The target was a helix-turn-helix transcriptional regulator from Alphaproteobacteria, possibly a single domain of it.

Target sequence: MANKIDTIFAALADPTRRAVVEQLAAGALPVKALAEPHAMALPSFLRHIEVLETAGLVATRKQGRSRMVALKPHALAPVDGWLDSQRSLWEGRLARLEAVARRLEIETNPMPGRDAPAKPRRDPQR

Starting nanobody, numbered sequentially along the chain: DVQLVESGGGLVQPGGSLRLSCAASESNFEDNMMAWYRQGPGEQRELVAVINAFDMTSYADSVKGRFTISRDNAKNMVYLLMSNLRPEDTAVYYCNRRFYRPWGQGTQVTVSS

This is the structural model for those sequences.
């Protein structure tokens, strides 16, 4: 399954599917354990798992008597990349604006000791 | 209460190899998605390699074909075999569960002639 950003966002637009991804962040789980906190019949829940699997977010595997679900290692890479681009773009614009405002402030109202703008931070979850 | 201990770093010449180790102390290790990250001087921490509970892997483009992540669930260990090392691979390497904090101390890898 291709990891296209449109497909990932469509799969994650649903609150049940977002909750499943959050449950799986700690590691693989049996389908029945994933289903327990959701108020729906198992066949309906399995349709959500199928959407996630088709979107390339999860994989399933039979393990003993259980069907296990795990996040794919690539699952959120396109979203992570897009979000990083947005953060870099917006923080770059803010740093340039702050530099212009500081230059204007020095020329009209010198106030020593003013701090430089902070650099953007990355989330280690990527 | 999760403890992750990285080891195996060192000084190596370009083209050399190292194997990093990560000892984890938690139950259910076999179900966890584990990852290696690195942080070079003055740089942000970046994801290097990932392995999930099904042994599916992924790698940053900069290390594909040179690095191999693996796990030993019996020993609660994760490894990163680094081959054909380059000066730009110089960094502190960290092991962690994907999407988790806090970080261990990491292990320094220095690639220099």
């Amino acid at each position: 399954m291709a990891n296209k950003i449109d497909t990932i966002f469509a799969a994650l637009a649903d609150p049940t599917r977002r909750a499943v991804v959050e449950q799986l962040a700690a590691g693989a789980l049996p389908v029945k354990a994933l289903a327990e906190p959701h108020a729906m019949a198992l066949p309906s829940f399995l349709r959500h798992i199928e959407v996630l699997e088709t979107a390339g977010l999860v994989a399933t595997r039979k393990q003993g008597r259980s069907r296990m679900v795990a996040l794919k290692p690539h699952a959120l890479a396109p979203v992570d990349g897009w979000l990083d681009s947005q953060r870099s773009l917006w923080e770059g614009r803010l740093a340039r604006l702050e530099a212009v405002a500081r230059r204007l402030e020095i020329e009209t109202n010198p106030m020593p000791g003013r701090d430089a703008p902070a650099k953007p931070r990355r989330d280690p979850q990527r | 209460d999760v403890q992750l201990v990285e080891s195996g770093g060192g000084l190596v010449q370009p083209g050399g190899s190292l194997r990093l180790s990560c000892a984890a102390s938690e139950s259910n290790f076999e179900d966890n998605m584990m990852a290696w990250y690195r942080q070079g001087p003055g740089e942000q921490r970046e994801l290097v390699a990932v392995i999930n509970a099904f042994d599916m892997t992924s790698y940053a483009d900069s290390v594909k074909g040179r690095f191999t992540i693996s796990r030993d669930n019996a020993k609660n260990m994760v490894y990163l075999l680094m081959s054909n090392l380059r000066p730009e691979d110089t960094a502190v390497y960290y092991c962690n569960r994907r999407f988790y904090r806090p970080w261990g101390q990491g292990t320094q890898v220095t690639v220099s002639s």

All structures and outcomes here came from computed predictions of the interface, and no affinity was measured.

The F54G/R98L mutant ranked far lower than the starting design. In the binder's CDR2, F54 had lain against target strand residues A59, T60, R61, M68, V69 and A70, with a backbone hydrogen bond to R61. In CDR3, R98 had formed a salt bridge with target D80. The mutant could not be placed reliably, perhaps because it lost both the ring and the charge. The starting sequence remained the working design.

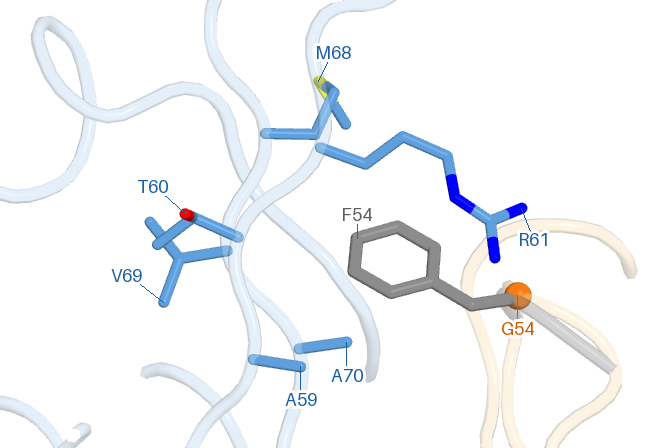
F54G overlaid on the earlier pose by target A59–R61 and M68–A70, with the old side chain gray, the new one orange and target residues blue. In every panel, a dashed line is a polar contact in that particular model; the text goes by what most predictions agree on, which may be fewer bonds.

S58L/R101Y was much inferior to the working design by the score. Binder S58 had rested on target loop residues P73 and H74, while R101 had paired with target D123. Leucine added bulk and tyrosine removed a charge, but with the resulting pose uncertain, neither could be singled out.

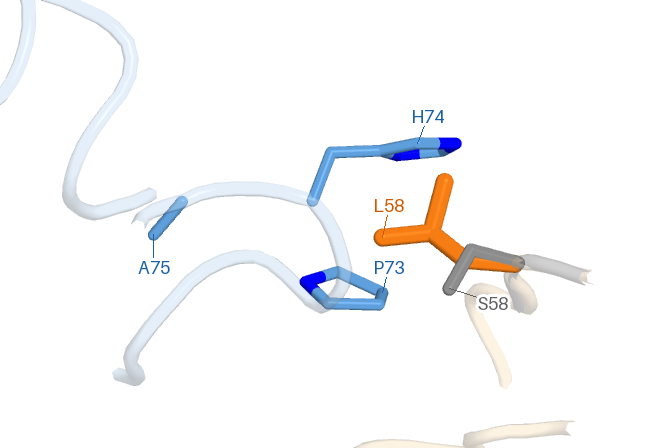
S58L overlaid on the earlier pose, with target P73, H74 and A75.

A53L/F54S/F99Y was predicted to destabilize the complex severely. Binder A53 had only grazed target A28, and F99 had sat against target A25 in a helix. No dependable pose emerged. A small polar serine could hardly cover the strand surface as F54 had, though the other edits may also have mattered.

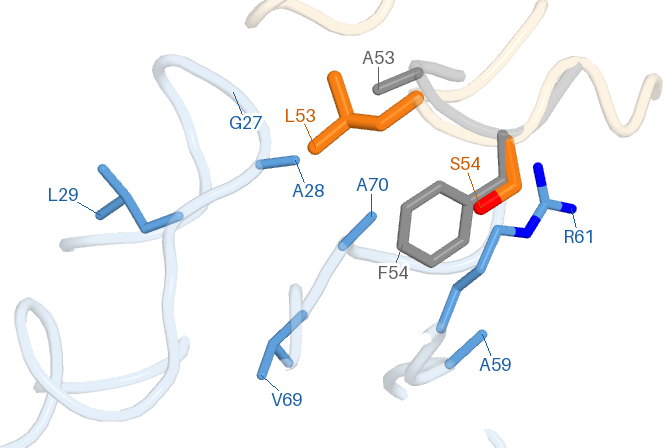
F54S and A53L overlaid on the earlier pose, near target G27–L29, A59, R61, V69 and A70.

With D31L/N52I, the mutant ranked far lower. Binder D31, in CDR1, had made a backbone-to-backbone hydrogen bond with target A28. N52 had hydrogen-bonded to the backbone of target L71 and lain against P73. Isoleucine has no polar side-chain group to offer that backbone, a plausible cost, although the new contacts were unresolved.

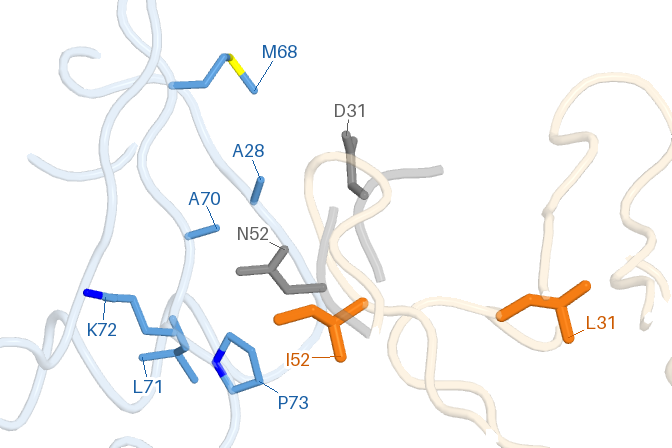
N52I and D31L with target A28, M68 and A70–P73.

The CDR3 mutant R97N/R98K/F99S scored as greatly inferior and had no trustworthy pose. Binder R97 had made only marginal contact with target A26. Lysine preserved the charge that R98 had presented to target D80, though with a different shape, and serine removed the ring beside target A25.

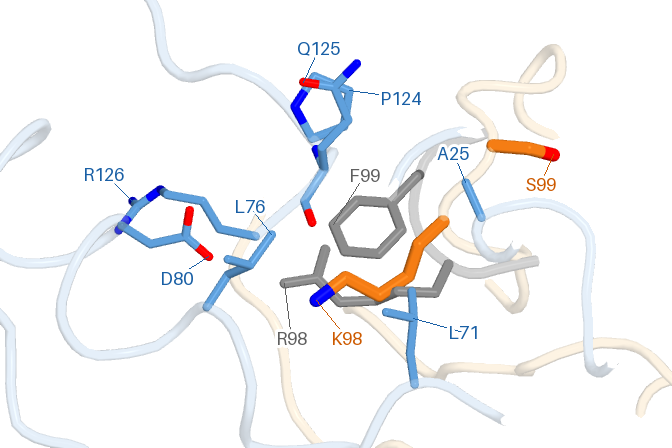
R98K and F99S overlaid on the earlier pose, near target A25, L71, L76, D80 and P124–R126.

A large predicted destabilization followed N52G/F99Y/R101K. The binder's CDR3 edits were conservative, keeping a ring for target A25 and a positive charge for target D123. Glycine, however, deleted the side chain that had met target L71 and P73. That seemed the likeliest cost, but the docking was too uncertain to confirm it.

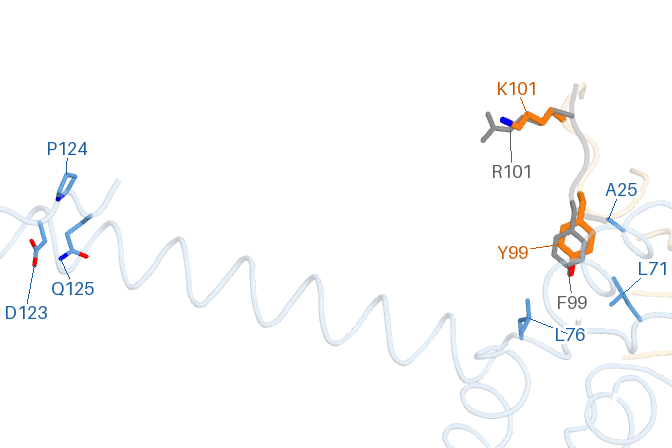
F99Y and R101K with target A25, L71, L76 and D123–Q125.

N52G/A53E/S58P ranked well below the working design and lacked a settled pose. Besides losing N52's side chain, the binder gained a charge where A53 had brushed target A28. Proline also replaced the serine beside target P73 and H74, which may have strained the CDR2 backbone.

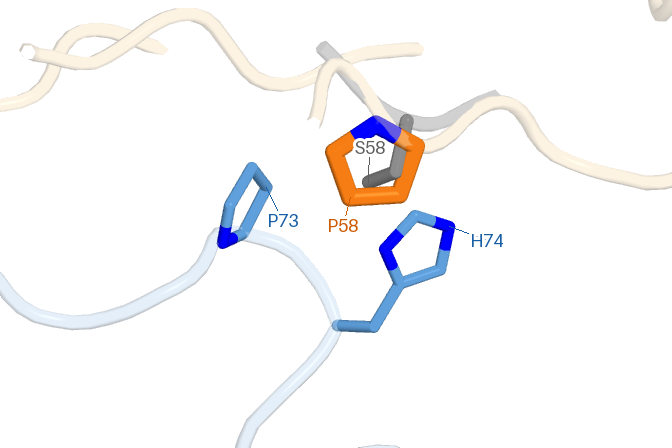
S58P overlaid on the earlier pose, with target P73 and H74.

By the score, V50W/F54G/R98E was far inferior. Binder V50 had contacted target P73, where tryptophan would need much more room. The mutant also lost the F54 ring and reversed the charge facing target D80. Any of these could have accounted for its ill-defined placement.

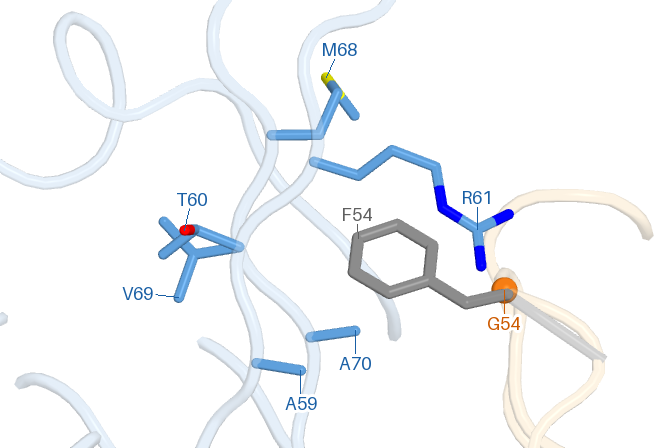
F54G overlaid on the earlier pose, against target A59–R61 and M68–A70.

D31E/F54Y/T57N was predicted to destabilize the complex greatly. The edits were modest: a longer acid by target A28, an added hydroxyl on the ring against the target strands, and an amide where binder T57 had skimmed target P73. No reliable pose was obtained, and the earlier contacts did not explain so large a drop.

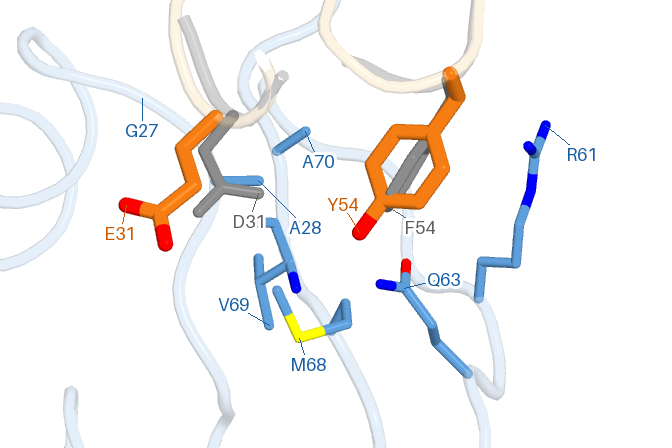
F54Y and D31E overlaid on the earlier pose, near target G27, A28, R61, Q63 and M68–A70.

The N32F/F54L/R98K mutant also ranked much lower, with its position on the target unclear. Binder N32, which had lightly touched target A26 and G27, became a bulky aromatic, and R98's charge was retained. Leucine kept position 54 hydrophobic but may have fitted the target strands less well than a flat ring.

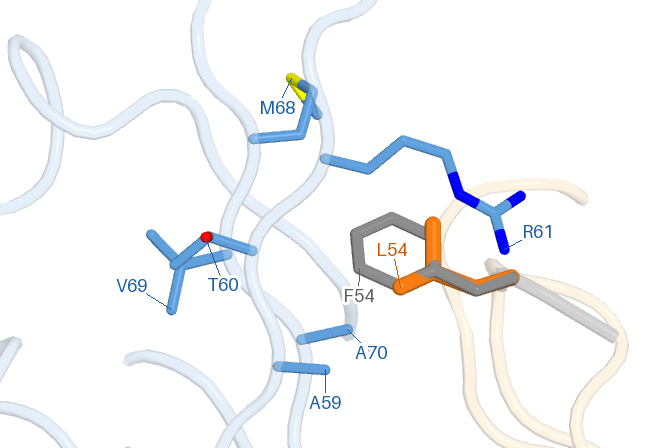
F54L overlaid on the earlier pose, against target A59–R61 and M68–A70.

N52D/S58G/R101S was inferior by a wide margin, and its contacts could not be assigned. Aspartate matches asparagine in size but lacks the amide donor, which may have mattered at the target's L71 backbone. The binder also lost the side chain beside target P73 and H74 and the charge for target D123.

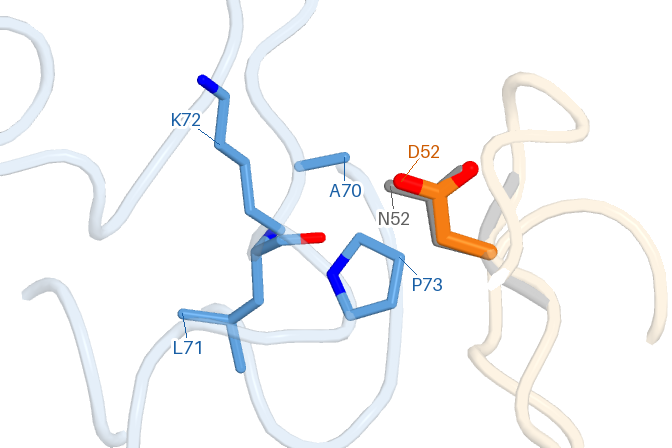
N52D overlaid on the earlier pose, with target A70–P73.

The D55G/M56E mutant ranked higher and became the working design. Binder M56 had lain against target A59, K72 and P73. E56 gave up the A59 contact, kept the one with P73 and formed a salt bridge with K72. Position 55 had no persistent target contact before or after. Pairing an acid with the lysine was a plausible source of the gain, though glycine may have helped the CDR2 loop turn, and the edits were not tested separately.

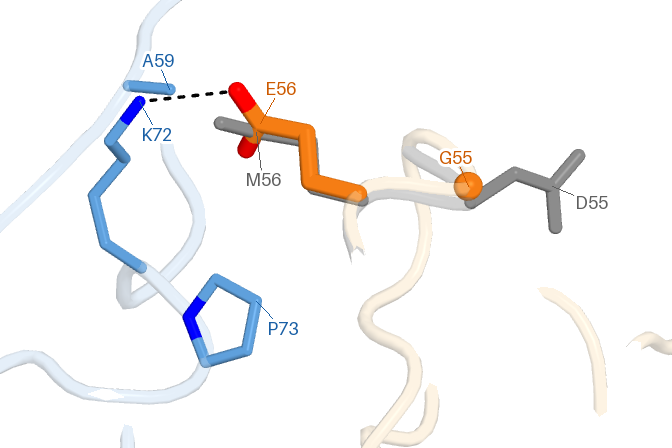
M56E and D55G with target A59, K72 and P73.

Added to this working design, D31T/V50F was predicted to destabilize the complex strongly. Binder T31 retained the backbone hydrogen bond with target A28, and F50 still contacted target P73. The contacts therefore did not explain the loss, although a ring might have fitted less comfortably than valine.

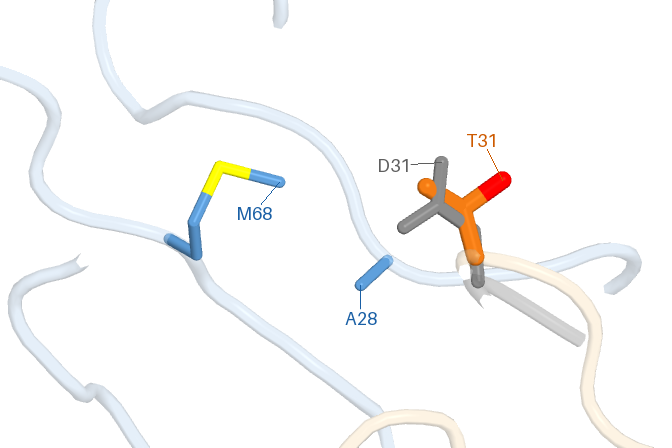
D31T with target A28 and M68.

D31E/E56Q/S58G ranked far lower and could not be docked with confidence. Glutamine neutralized binder position 56, ruling out the salt bridge with target K72. The drop was consistent with that charge mattering, but the mutant also lengthened the acid by target A28 and removed the serine side chain by target H74.

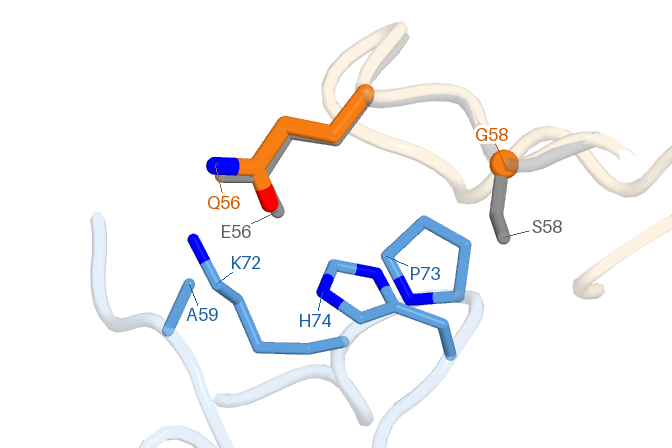
E56Q and S58G overlaid on the earlier pose, near target A59 and K72–H74.

The score made V50R/N52L/T57N much inferior to the working design. All the edited binder positions had been beside target P73, though T57 only just reached it. The pose was unresolved. Arginine may have been too large for V50's place, and leucine could not replace N52's polar contact with the target L71 backbone.

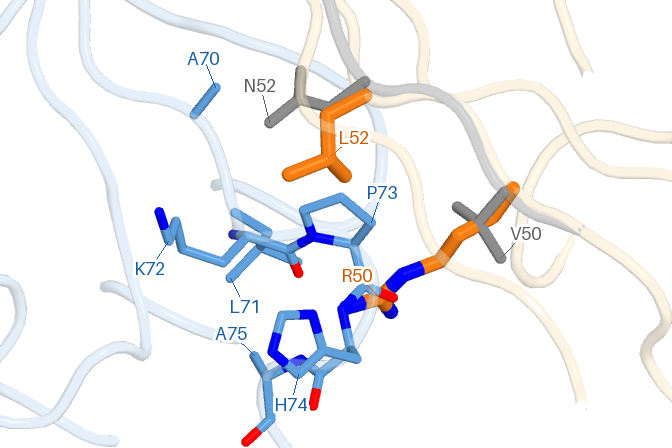
N52L and V50R overlaid on the earlier pose, with target A70–A75.

D31N/N32L/M33Q was predicted to stabilize the complex and was carried forward with D55G/M56E as the working design. Binder N31 kept the backbone hydrogen bond with target A28 and now also rested against that residue. L32, like N32, only brushed target A26 and G27. Where M33 had leaned on target L71, Q33 hydrogen-bonded to its backbone, and the unedited R98 gained a hydrogen bond to the backbone of target P73. Neutral amides seemed to suit this exposed target backbone, but no single edit could be credited.

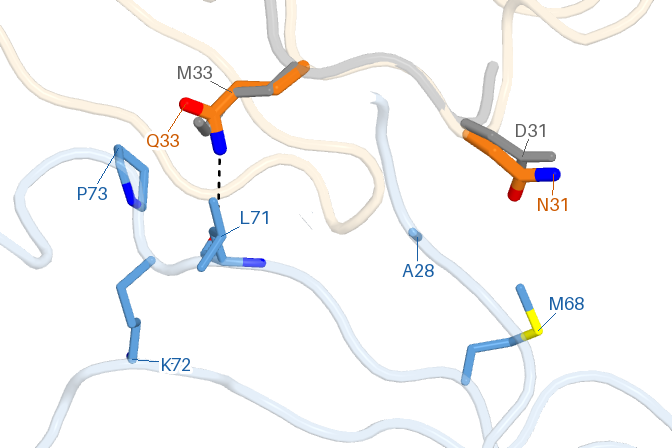
M33Q and D31N with target A28, M68 and L71–P73.

N31W/F54W/S58L ranked far below the new working design. Binder W31 kept its contacts with target A28 and also reached Q63 and M68. W54 covered the same target strand residues as F54 but lost the backbone hydrogen bond to R61. L58 stayed against target P73 and H74 without the hydrogen bond to H74 that S58 made in the working design. Binder Q33 exchanged its bond to target L71 for a backbone-to-backbone one with A26, and binder T57's backbone gained a bond to H74. The extra bulk may have shifted the binder away from its better polar contacts.

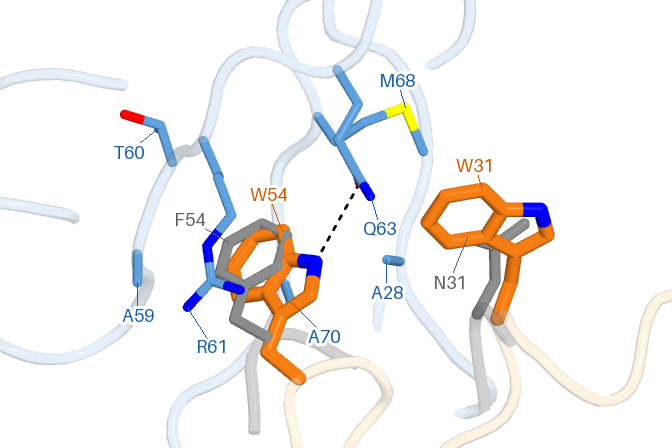
F54W and N31W with target A28, A59–R61, Q63, M68 and A70.

Q33E/E56P was predicted to be heavily destabilizing and gave no dependable pose. Glutamate lacks the amide donor that binder Q33 probably offered the target L71 backbone. Proline removed the binder's charged partner for target K72 and restricted the CDR2 backbone. Both edits thus altered polar contacts acquired earlier.

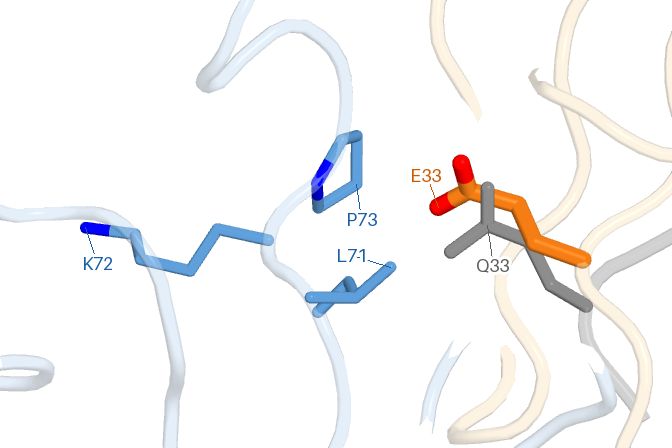
Q33E with target L71, K72 and P73.

N52R/S58N was far inferior by the score, with no clear binding geometry. Binder N52 had hydrogen-bonded to the backbone of target L71 and S58 to target H74, both while touching P73. The replacements could also form hydrogen bonds, so their greater size may have been the difficulty.

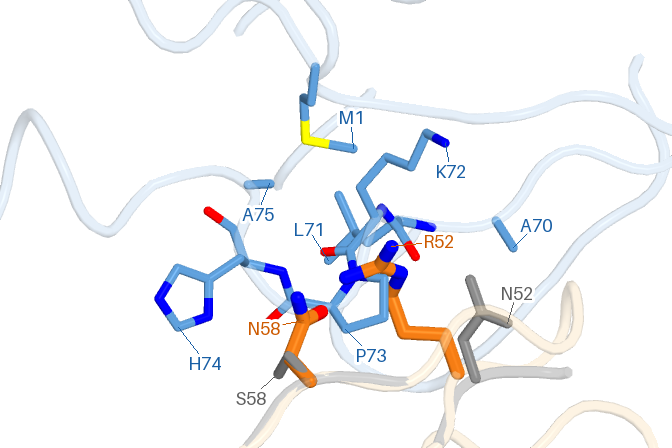
N52R and S58N overlaid on the earlier pose, near target M1 and A70–A75.

The best design overall carried D31N/N32L/M33Q/D55G/M56E. It ranked far higher than the starting design, and its interface was predicted with confidence.

Final sequence: DVQLVESGGGLVQPGGSLRLSCAASESNFENLQMAWYRQGPGEQRELVAVINAFGETSYADSVKGRFTISRDNAKNMVYLLMSNLRPEDTAVYYCNRRFYRPWGQGTQVTVSS

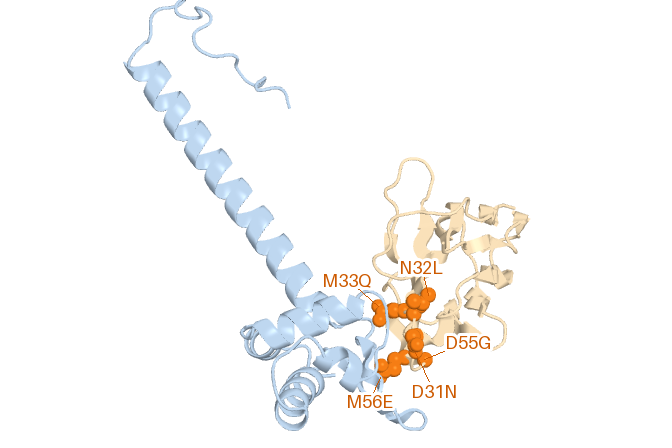
The final complex, with the target pale blue, the binder pale orange and side chains that differ from the start as orange spheres.

For this target, the predictions favored a binder with phenylalanine at 54 against the target's A59–R61 and M68–A70 strands, and a largely polar set of side chains along target L71–H74. That set comprised neutral amides at 33 and 52 for the L71 backbone, glutamate at 56 for K72, serine at 58 for H74 and arginine at 98 for the P73 backbone, with a compact valine at 50 against P73. Binder N31 met target A28, and F99 covered target A25. The starting salt bridges to target D80 and D123 were not among the final contacts.

The predictions disfavored replacing binder F54, N52 or S58, enlarging V50, losing the charge at 56 and putting an acid at 33. Every mutant combined edits, so these were patterns across mutants, and no single residue was shown to be essential. Overall, the modelled interface favored side chains matched to the target's backbone and its K72 charge over added bulk.